# Designing a minibinder for a putative Se/S carrier protein

The target is the putative Se/S carrier protein-like domain-containing protein from Oscillospiraceae.

Target sequence: METYIATFFSHFGAVRFGRQLREAGIDCALMPVPRQVSSSCGTCVRFTAKPPPPLPAEGDWECLFCQVGNSYMELQSNL

Starting binder sequence: SLRERLERAMEELSNLIDEYPDEGFEEFMYQFMWNIADDIIDEFQLRRRRSGNEEEAEEEEEELERMFNEFFDRLWRKFEEKMRERQQ

All structures and changes in binding described here are computed predictions, not measurements.

## Around target His11 and Phe12

Problem: Binder Ile40 rests against target Phe12. What does the mutation p.Ile40Leu do?

Solution: The calculation is about indifferent, so the starting sequence remains the working design. Leu40 also meets Phe12, suggesting that either aliphatic shape can cover this ring.

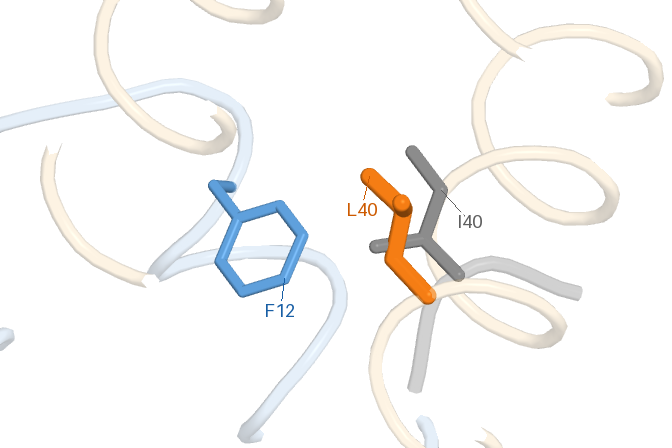
The mutation p.Ile40Leu, with the old side chain in gray, the new one in orange and target Phe12 in blue. Only one of the repeated predictions is pictured each time, with dashes for its possible hydrogen bonds; the text counts only contacts that most of the models share.

Problem: Binder Phe72 lies against target His11. How does p.Phe72Tyr fare?

Solution: It is disfavored and dropped. Tyr72 still meets His11, but binder Met33 loses that contact and binder Asp38 no longer packs against target Arg19. The added hydroxyl may be awkward to accommodate.

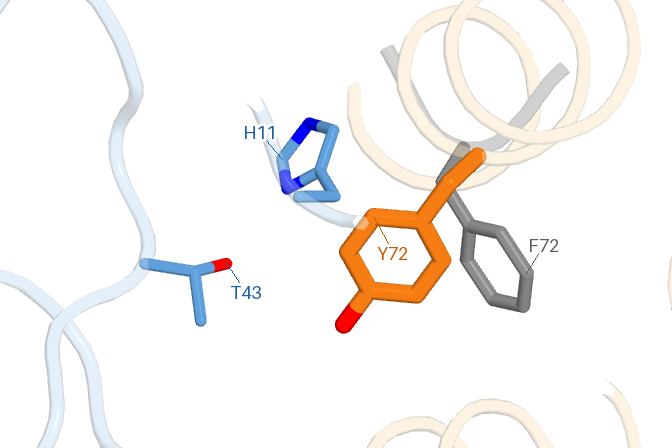
The site of p.Phe72Tyr, with target His11 and Thr43.

## The target's arginines and the binder's third helix

Problem: Binder Trp34 covers target Val15, Gly18, Arg22 and Leu30. Binder Asp38 forms salt bridges with target Arg19 and Arg22, while binder Glu61 has no steady partner. What follows from p.Trp34Phe + p.Asp38Glu + p.Glu61Leu?

Solution: The calculation disfavors the set. Phe34 misses Gly18, Glu38 keeps both salt bridges but loses packing and a backbone hydrogen bond with Arg19, and Leu61 finds no partner. The blame cannot be assigned to one mutation.

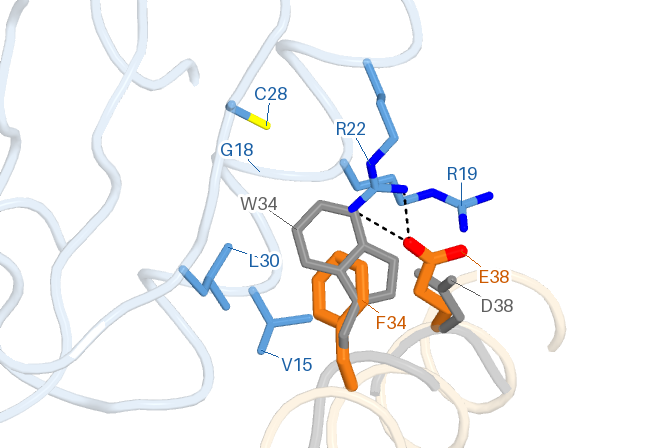
A view of p.Trp34Phe + p.Asp38Glu with target Val15, Gly18, Arg19, Arg22, Cys28 and Leu30.

Problem: Binder Asp38 pairs with those two arginines, binder Gln45 grazes target Arg19, and binder Trp76 makes no lasting contact. What about p.Asp38Glu + p.Gln45Glu + p.Trp76Gln?

Solution: This variant is favored and becomes the working design. Glu38 and Glu45 both form salt bridges with target Arg19, though the bridge to Arg22 goes. Gln76 touches target Gly42 and hydrogen-bonds to Thr43, and binder Glu61 pairs with target Arg16. The new polar contacts plausibly help, but their shares are unknown.

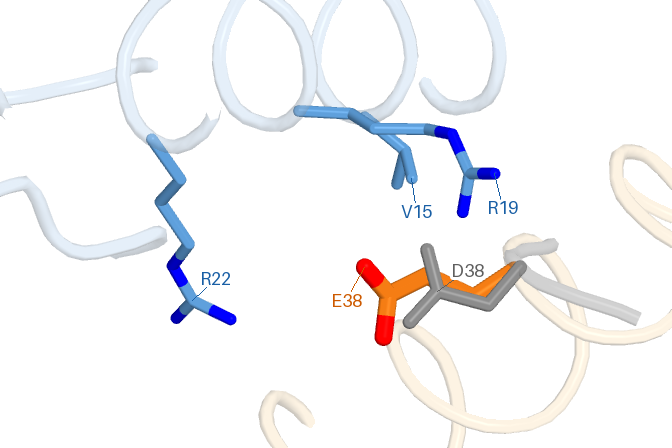
The mutation p.Asp38Glu beside target Val15, Arg19 and Arg22.

Problem: Binder Phe68 sits against target His11 and Phe12, and binder Phe72 against that same histidine. How does p.Phe68Leu + p.Phe72Tyr compare?

Solution: The pair is strongly disfavored. Leu68 keeps both partners, but Tyr72 only brushes target His11 and Thr43, and binder Ala37 and Ile40 lose Phe12. New polar contacts with target Arg22 apparently cannot offset the looser packing.

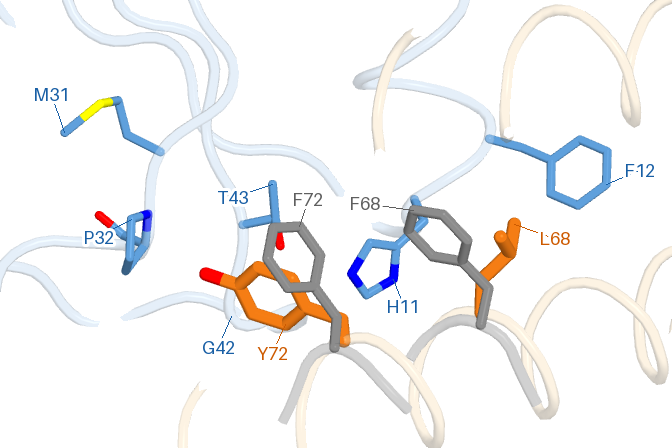
The pair p.Phe68Leu + p.Phe72Tyr, with the old binder laid onto the new pose, near target His11, Phe12, Met31, Pro32, Gly42 and Thr43.

Problem: What happens when p.Phe72Asp replaces the binder's ring beside target His11 with a small acid?

Solution: The calculation disfavors it. Asp72 keeps touching His11 and hydrogen-bonds to it and to target Thr43, but binder Ile41 and Glu45 lose contacts with the target's arginines. The new bonds may not repay the cost of partly shielding a charge from water.

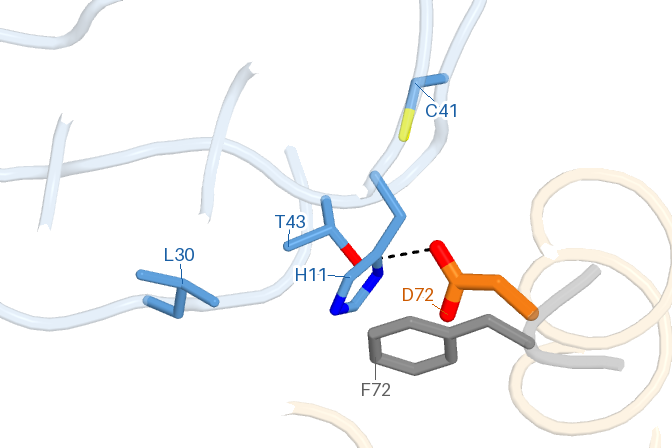
The site of p.Phe72Asp, with target His11, Leu30, Cys41 and Thr43.

Problem: Binder Arg8 has no steady target contact, binder Trp34 covers the patch around target Val15 and Leu30, and binder Asn69 hydrogen-bonds to the backbone of target His11 and Phe12. What does p.Arg8Glu + p.Trp34Asp + p.Asn69Asp do?

Solution: It is disfavored by a wide margin. Glu8 has no partner, Asp69 preserves the backbone bonds, and Asp34 trades all the ring's packing for a salt bridge with target Arg22. Uncovering the nonpolar patch is the likeliest cost, although this variant does not isolate it.

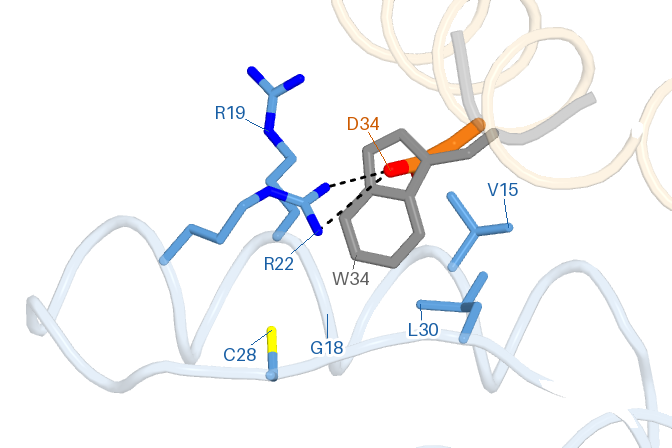
The mutation p.Trp34Asp among target Val15, Gly18, Arg19, Arg22, Cys28 and Leu30.

## Along the target helix bearing Val15

Problem: Binder Ala37 touches target Phe12 and Val15, and binder Phe68 touches target His11 and Phe12. How does p.Ala37Gly + p.Phe68Tyr fare?

Solution: The calculation favors the pair, and both join the working design. Gly37 hardly reaches the target, while Tyr68 adds Val15 to its partners and binder Trp34 extends to target Cys28 and Ala29. Glycine usually costs helix stability, but removing a methyl group here may let nearby rings settle closer.

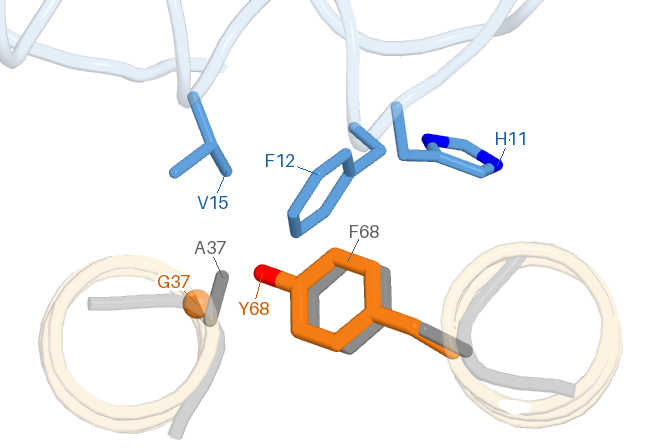
A view of p.Ala37Gly + p.Phe68Tyr with target His11, Phe12 and Val15.

Problem: Binder Trp34 now spans target Val15, Gly18, Arg22, Cys28, Ala29 and Leu30. What does p.Trp34Phe do alone?

Solution: It is favored and carried forward. Phe34 gives up Cys28 and Ala29 but keeps the rest, and binder Glu38 regains a salt bridge with target Arg19. Binder Glu45 also comes near the like-charged target Glu23. The smaller ring may seat the helix better in this setting; its earlier, disfavored appearance involved other mutations and a different background.

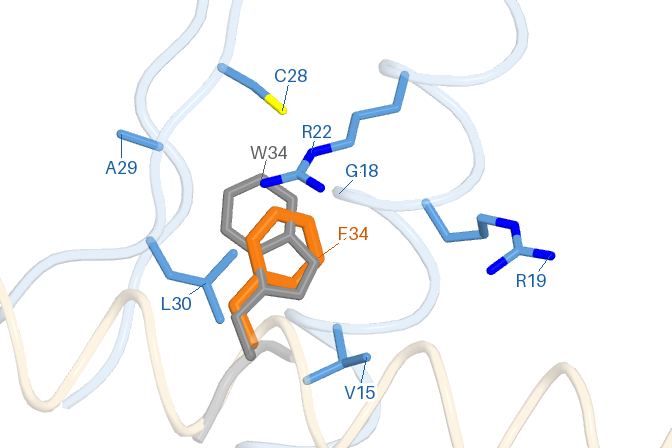
The mutation p.Trp34Phe among target Val15, Gly18, Arg19, Arg22, Cys28, Ala29 and Leu30.

Problem: Binder Glu65 touches target Phe12 and pairs with Arg16, binder Phe72 meets target His11, and binder Gln76 hydrogen-bonds to target Gly42 and Thr43. What comes of p.Glu65Arg + p.Phe72Ile + p.Gln76Ser?

Solution: The calculation heavily disfavors this variant. Arg65 puts a positive charge next to Arg16, Ile72 still meets His11, and the short Ser76 has no steady contact. Repulsion and lost hydrogen bonds probably combine.

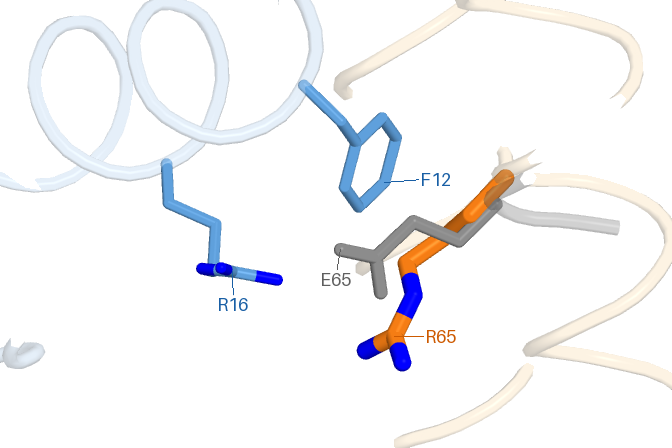
The site of p.Glu65Arg, with target Phe12 and Arg16.

Problem: Binder Glu65 and Gln76 hold those same contacts, and binder Tyr68 lies against target His11, Phe12 and Val15. How does p.Glu65Asp + p.Tyr68Phe + p.Gln76Arg compare?

Solution: It comes out disfavored. Asp65 and Phe68 keep their predecessors' partners, whereas Arg76 touches target His11 and Gly42 without glutamine's hydrogen bonds. That loss is a plausible cause, though the shorter acid or missing hydroxyl could also matter.

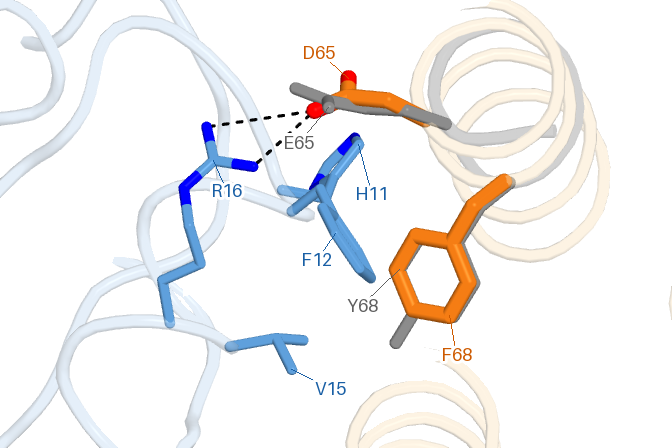
A view of p.Glu65Asp + p.Tyr68Phe with target His11, Phe12, Val15 and Arg16.

Problem: Binder Gln31 makes no lasting contact with the target. What is the effect of p.Gln31Glu?

Solution: The calculation has no clear preference, so Gln31 stays. Glu31 forms a salt bridge with target Arg22, and binder Asn35 hydrogen-bonds to the same arginine. Competition from water may leave such pairings worth little.

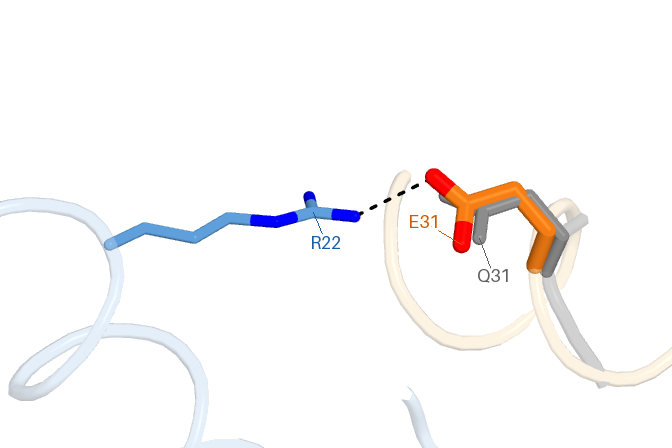
The mutation p.Gln31Glu beside target Arg22.

## The target strand at Pro32 and the wider binder surface

Problem: Binder Tyr30 lies across target Leu30, Met31, Pro32 and Thr43. What does p.Tyr30Lys do?

Solution: Lysine is disfavored. It keeps Met31 and Pro32 and hydrogen-bonds to Thr43, but loses Leu30, while binder Gln76 loses its hydrogen bonds. A broad ring probably suits this strand better than a flexible, charged chain.

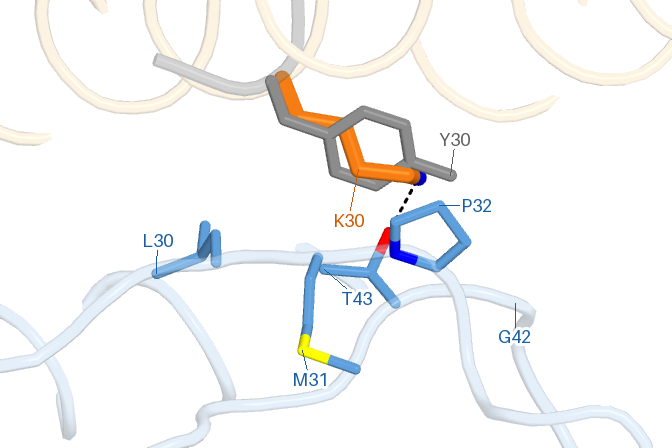
The site of p.Tyr30Lys, with target Leu30, Met31, Pro32, Gly42 and Thr43.

Problem: Binder Tyr30 covers that strand, binder Phe34 the patch around target Val15, and binder Asn69 bonds to the backbone of target His11 and Phe12. What follows from p.Tyr30Lys + p.Phe34Asp + p.Asn69Asp?

Solution: The set is strongly disfavored. The binder cannot be placed reliably on the target, so no new contacts can be described. Swapping both rings for charges may remove too much nonpolar surface.

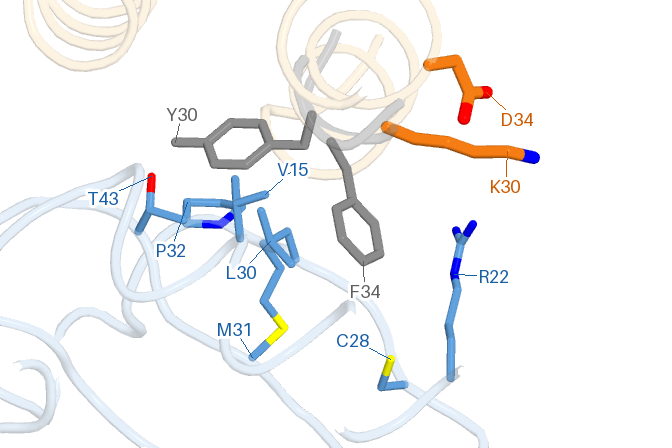
The mutations p.Tyr30Lys + p.Phe34Asp, with the variant laid onto the earlier design's pose, near target Val15, Arg22, Cys28, Leu30, Met31, Pro32 and Thr43.

Problem: How does p.Asn69Asp fare alone, at the binder position that bonds to the backbone of target His11 and Phe12?

Solution: It is neither favored nor disfavored, and Asn69 stays. Asp69 retains those bonds and packs against target Ser10 and His11, probably because either side chain can accept backbone hydrogen bonds. This points to the accompanying mutations in both earlier variants containing it.

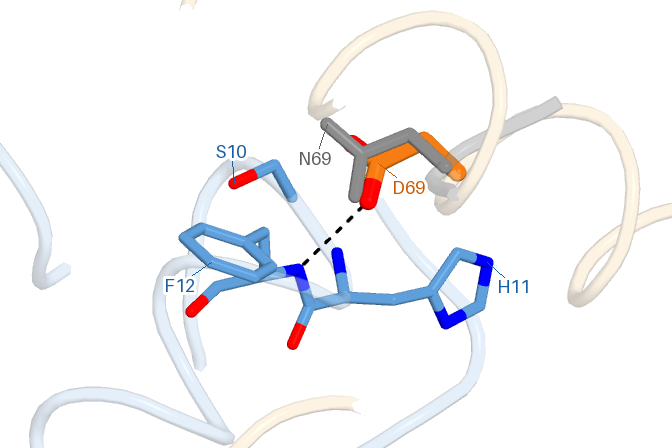
The mutation p.Asn69Asp beside target Ser10, His11 and Phe12.

Problem: Glu7, in the binder's first helix, has no steady target partner. What does the charge reversal p.Glu7Arg do?

Solution: The prediction is essentially unchanged, and the mutation is not kept. Arg7 finds no partner either, presumably lying too far away to matter.

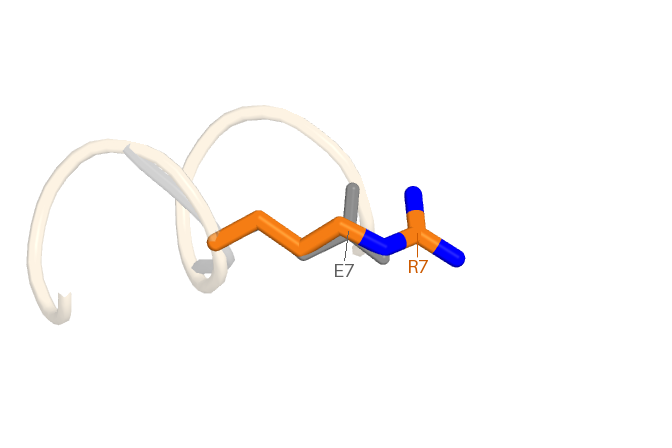
The site of p.Glu7Arg, with no target residue near enough to draw.

Problem: Binder Glu26 touches target Pro32, and binder Phe34 meets target Val15, Gly18, Arg22 and Leu30. What about p.Glu26Asp + p.Phe34Trp?

Solution: The calculation disfavors the pair. Asp26 loses Pro32, Trp34 gains target Cys28 and Ala29 but leaves Arg22, and binder Glu38 loses its salt bridge with target Arg19. This fits the earlier preference for phenylalanine, though the shortened acid may contribute.

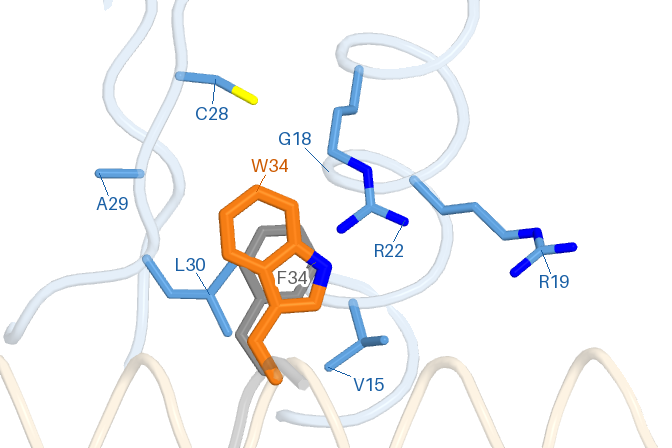
The mutation p.Phe34Trp among target Val15, Gly18, Arg19, Arg22, Cys28, Ala29 and Leu30.

Problem: Binder Glu11 lacks a regular target contact, while binder Gln76 hydrogen-bonds to target Gly42 and Thr43. How does p.Glu11Arg + p.Gln76Phe compare?

Solution: This variant is disfavored. Arg11 has no partner, and Phe76 only skims target Pro32. The likelier cause is that the ring cannot replace glutamine's hydrogen bonds.

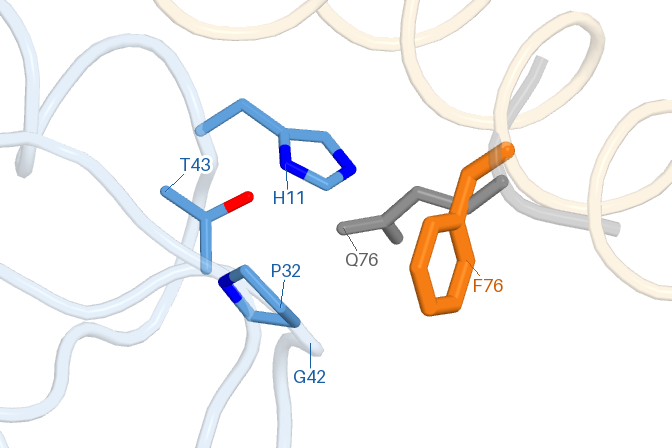
The site of p.Gln76Phe, with target His11, Pro32, Gly42 and Thr43.

Problem: Binder Tyr30 and Phe34 cover the surface around target Leu30, and binder Gln76 bonds to target Gly42 and Thr43. What comes of p.Tyr30Thr + p.Phe34Tyr + p.Gln76Ser?

Solution: The calculation disfavors it, and the working design stands. Thr30 retains only target Leu30 and Met31, Tyr34 only target Val15 and Leu30, and Ser76 scarcely reaches target His11. Contact thins at all three positions, so the cost may be shared.

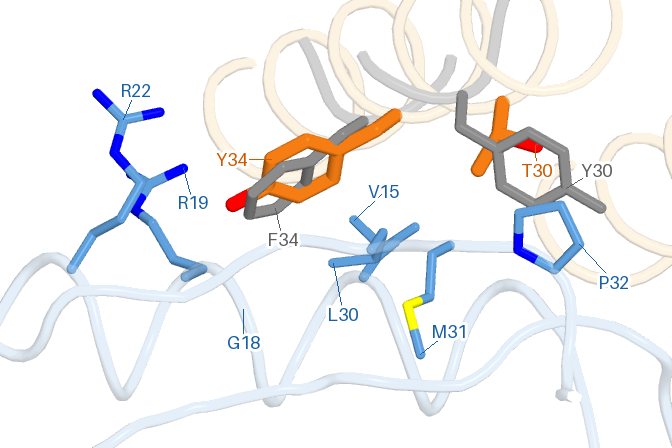
A view of p.Tyr30Thr + p.Phe34Tyr with target Val15, Gly18, Arg19, Arg22, Leu30, Met31 and Pro32.

## The whole interface

The best design carries p.Trp34Phe + p.Ala37Gly + p.Asp38Glu + p.Gln45Glu + p.Phe68Tyr + p.Trp76Gln. The calculation strongly favors it over the start, and its interface is predicted with confidence.

Final binder sequence: SLRERLERAMEELSNLIDEYPDEGFEEFMYQFMFNIGEDIIDEFELRRRRSGNEEEAEEEEEELERMYNEFFDRLQRKFEEKMRERQQ

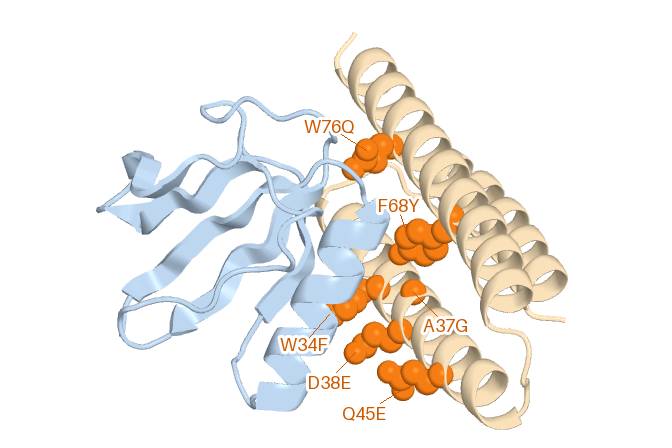
The final complex, with the target in pale blue, the binder in pale orange and side chains that differ from the start as orange spheres.

The predictions favor an aromatic core on the binder's second and third helices. Binder Tyr30 covers the target strand from Leu30 to Pro32, binder Phe34 lies between target Val15 and Leu30, and binder Phe72 meets target His11. Binder Tyr68, favored together with Gly37, spans target His11, Phe12 and Val15. Binder Ile40, Ile41 and Phe44 complete the nonpolar cover of target Phe12, with leucine serving about equally at position 40.

Around this core, the favored design sets acids against the target's arginines: binder Glu38 pairs with target Arg19 and Arg22, binder Asp42 with target Arg19, and binder Glu65 with target Arg16. Binder Glu45 ends up near target Glu23, so its own value is uncertain. Hydrogen bonds come from asparagine or aspartate at binder position 69 to the target backbone, from binder Asp73 to target His11, and from binder Gln76 to target Gly42 and Thr43.

Single mutations argue against lysine at binder position 30, tyrosine or aspartate at 72, and tryptophan at 34 once Gly37 and Tyr68 are present. Combined mutations suggest, less directly, avoiding aspartate at 34, a positive charge at 65 and the loss of Gln76. Overall, the predictions favor keeping well-fitted rings over trading them for extra salt bridges or hydrogen bonds.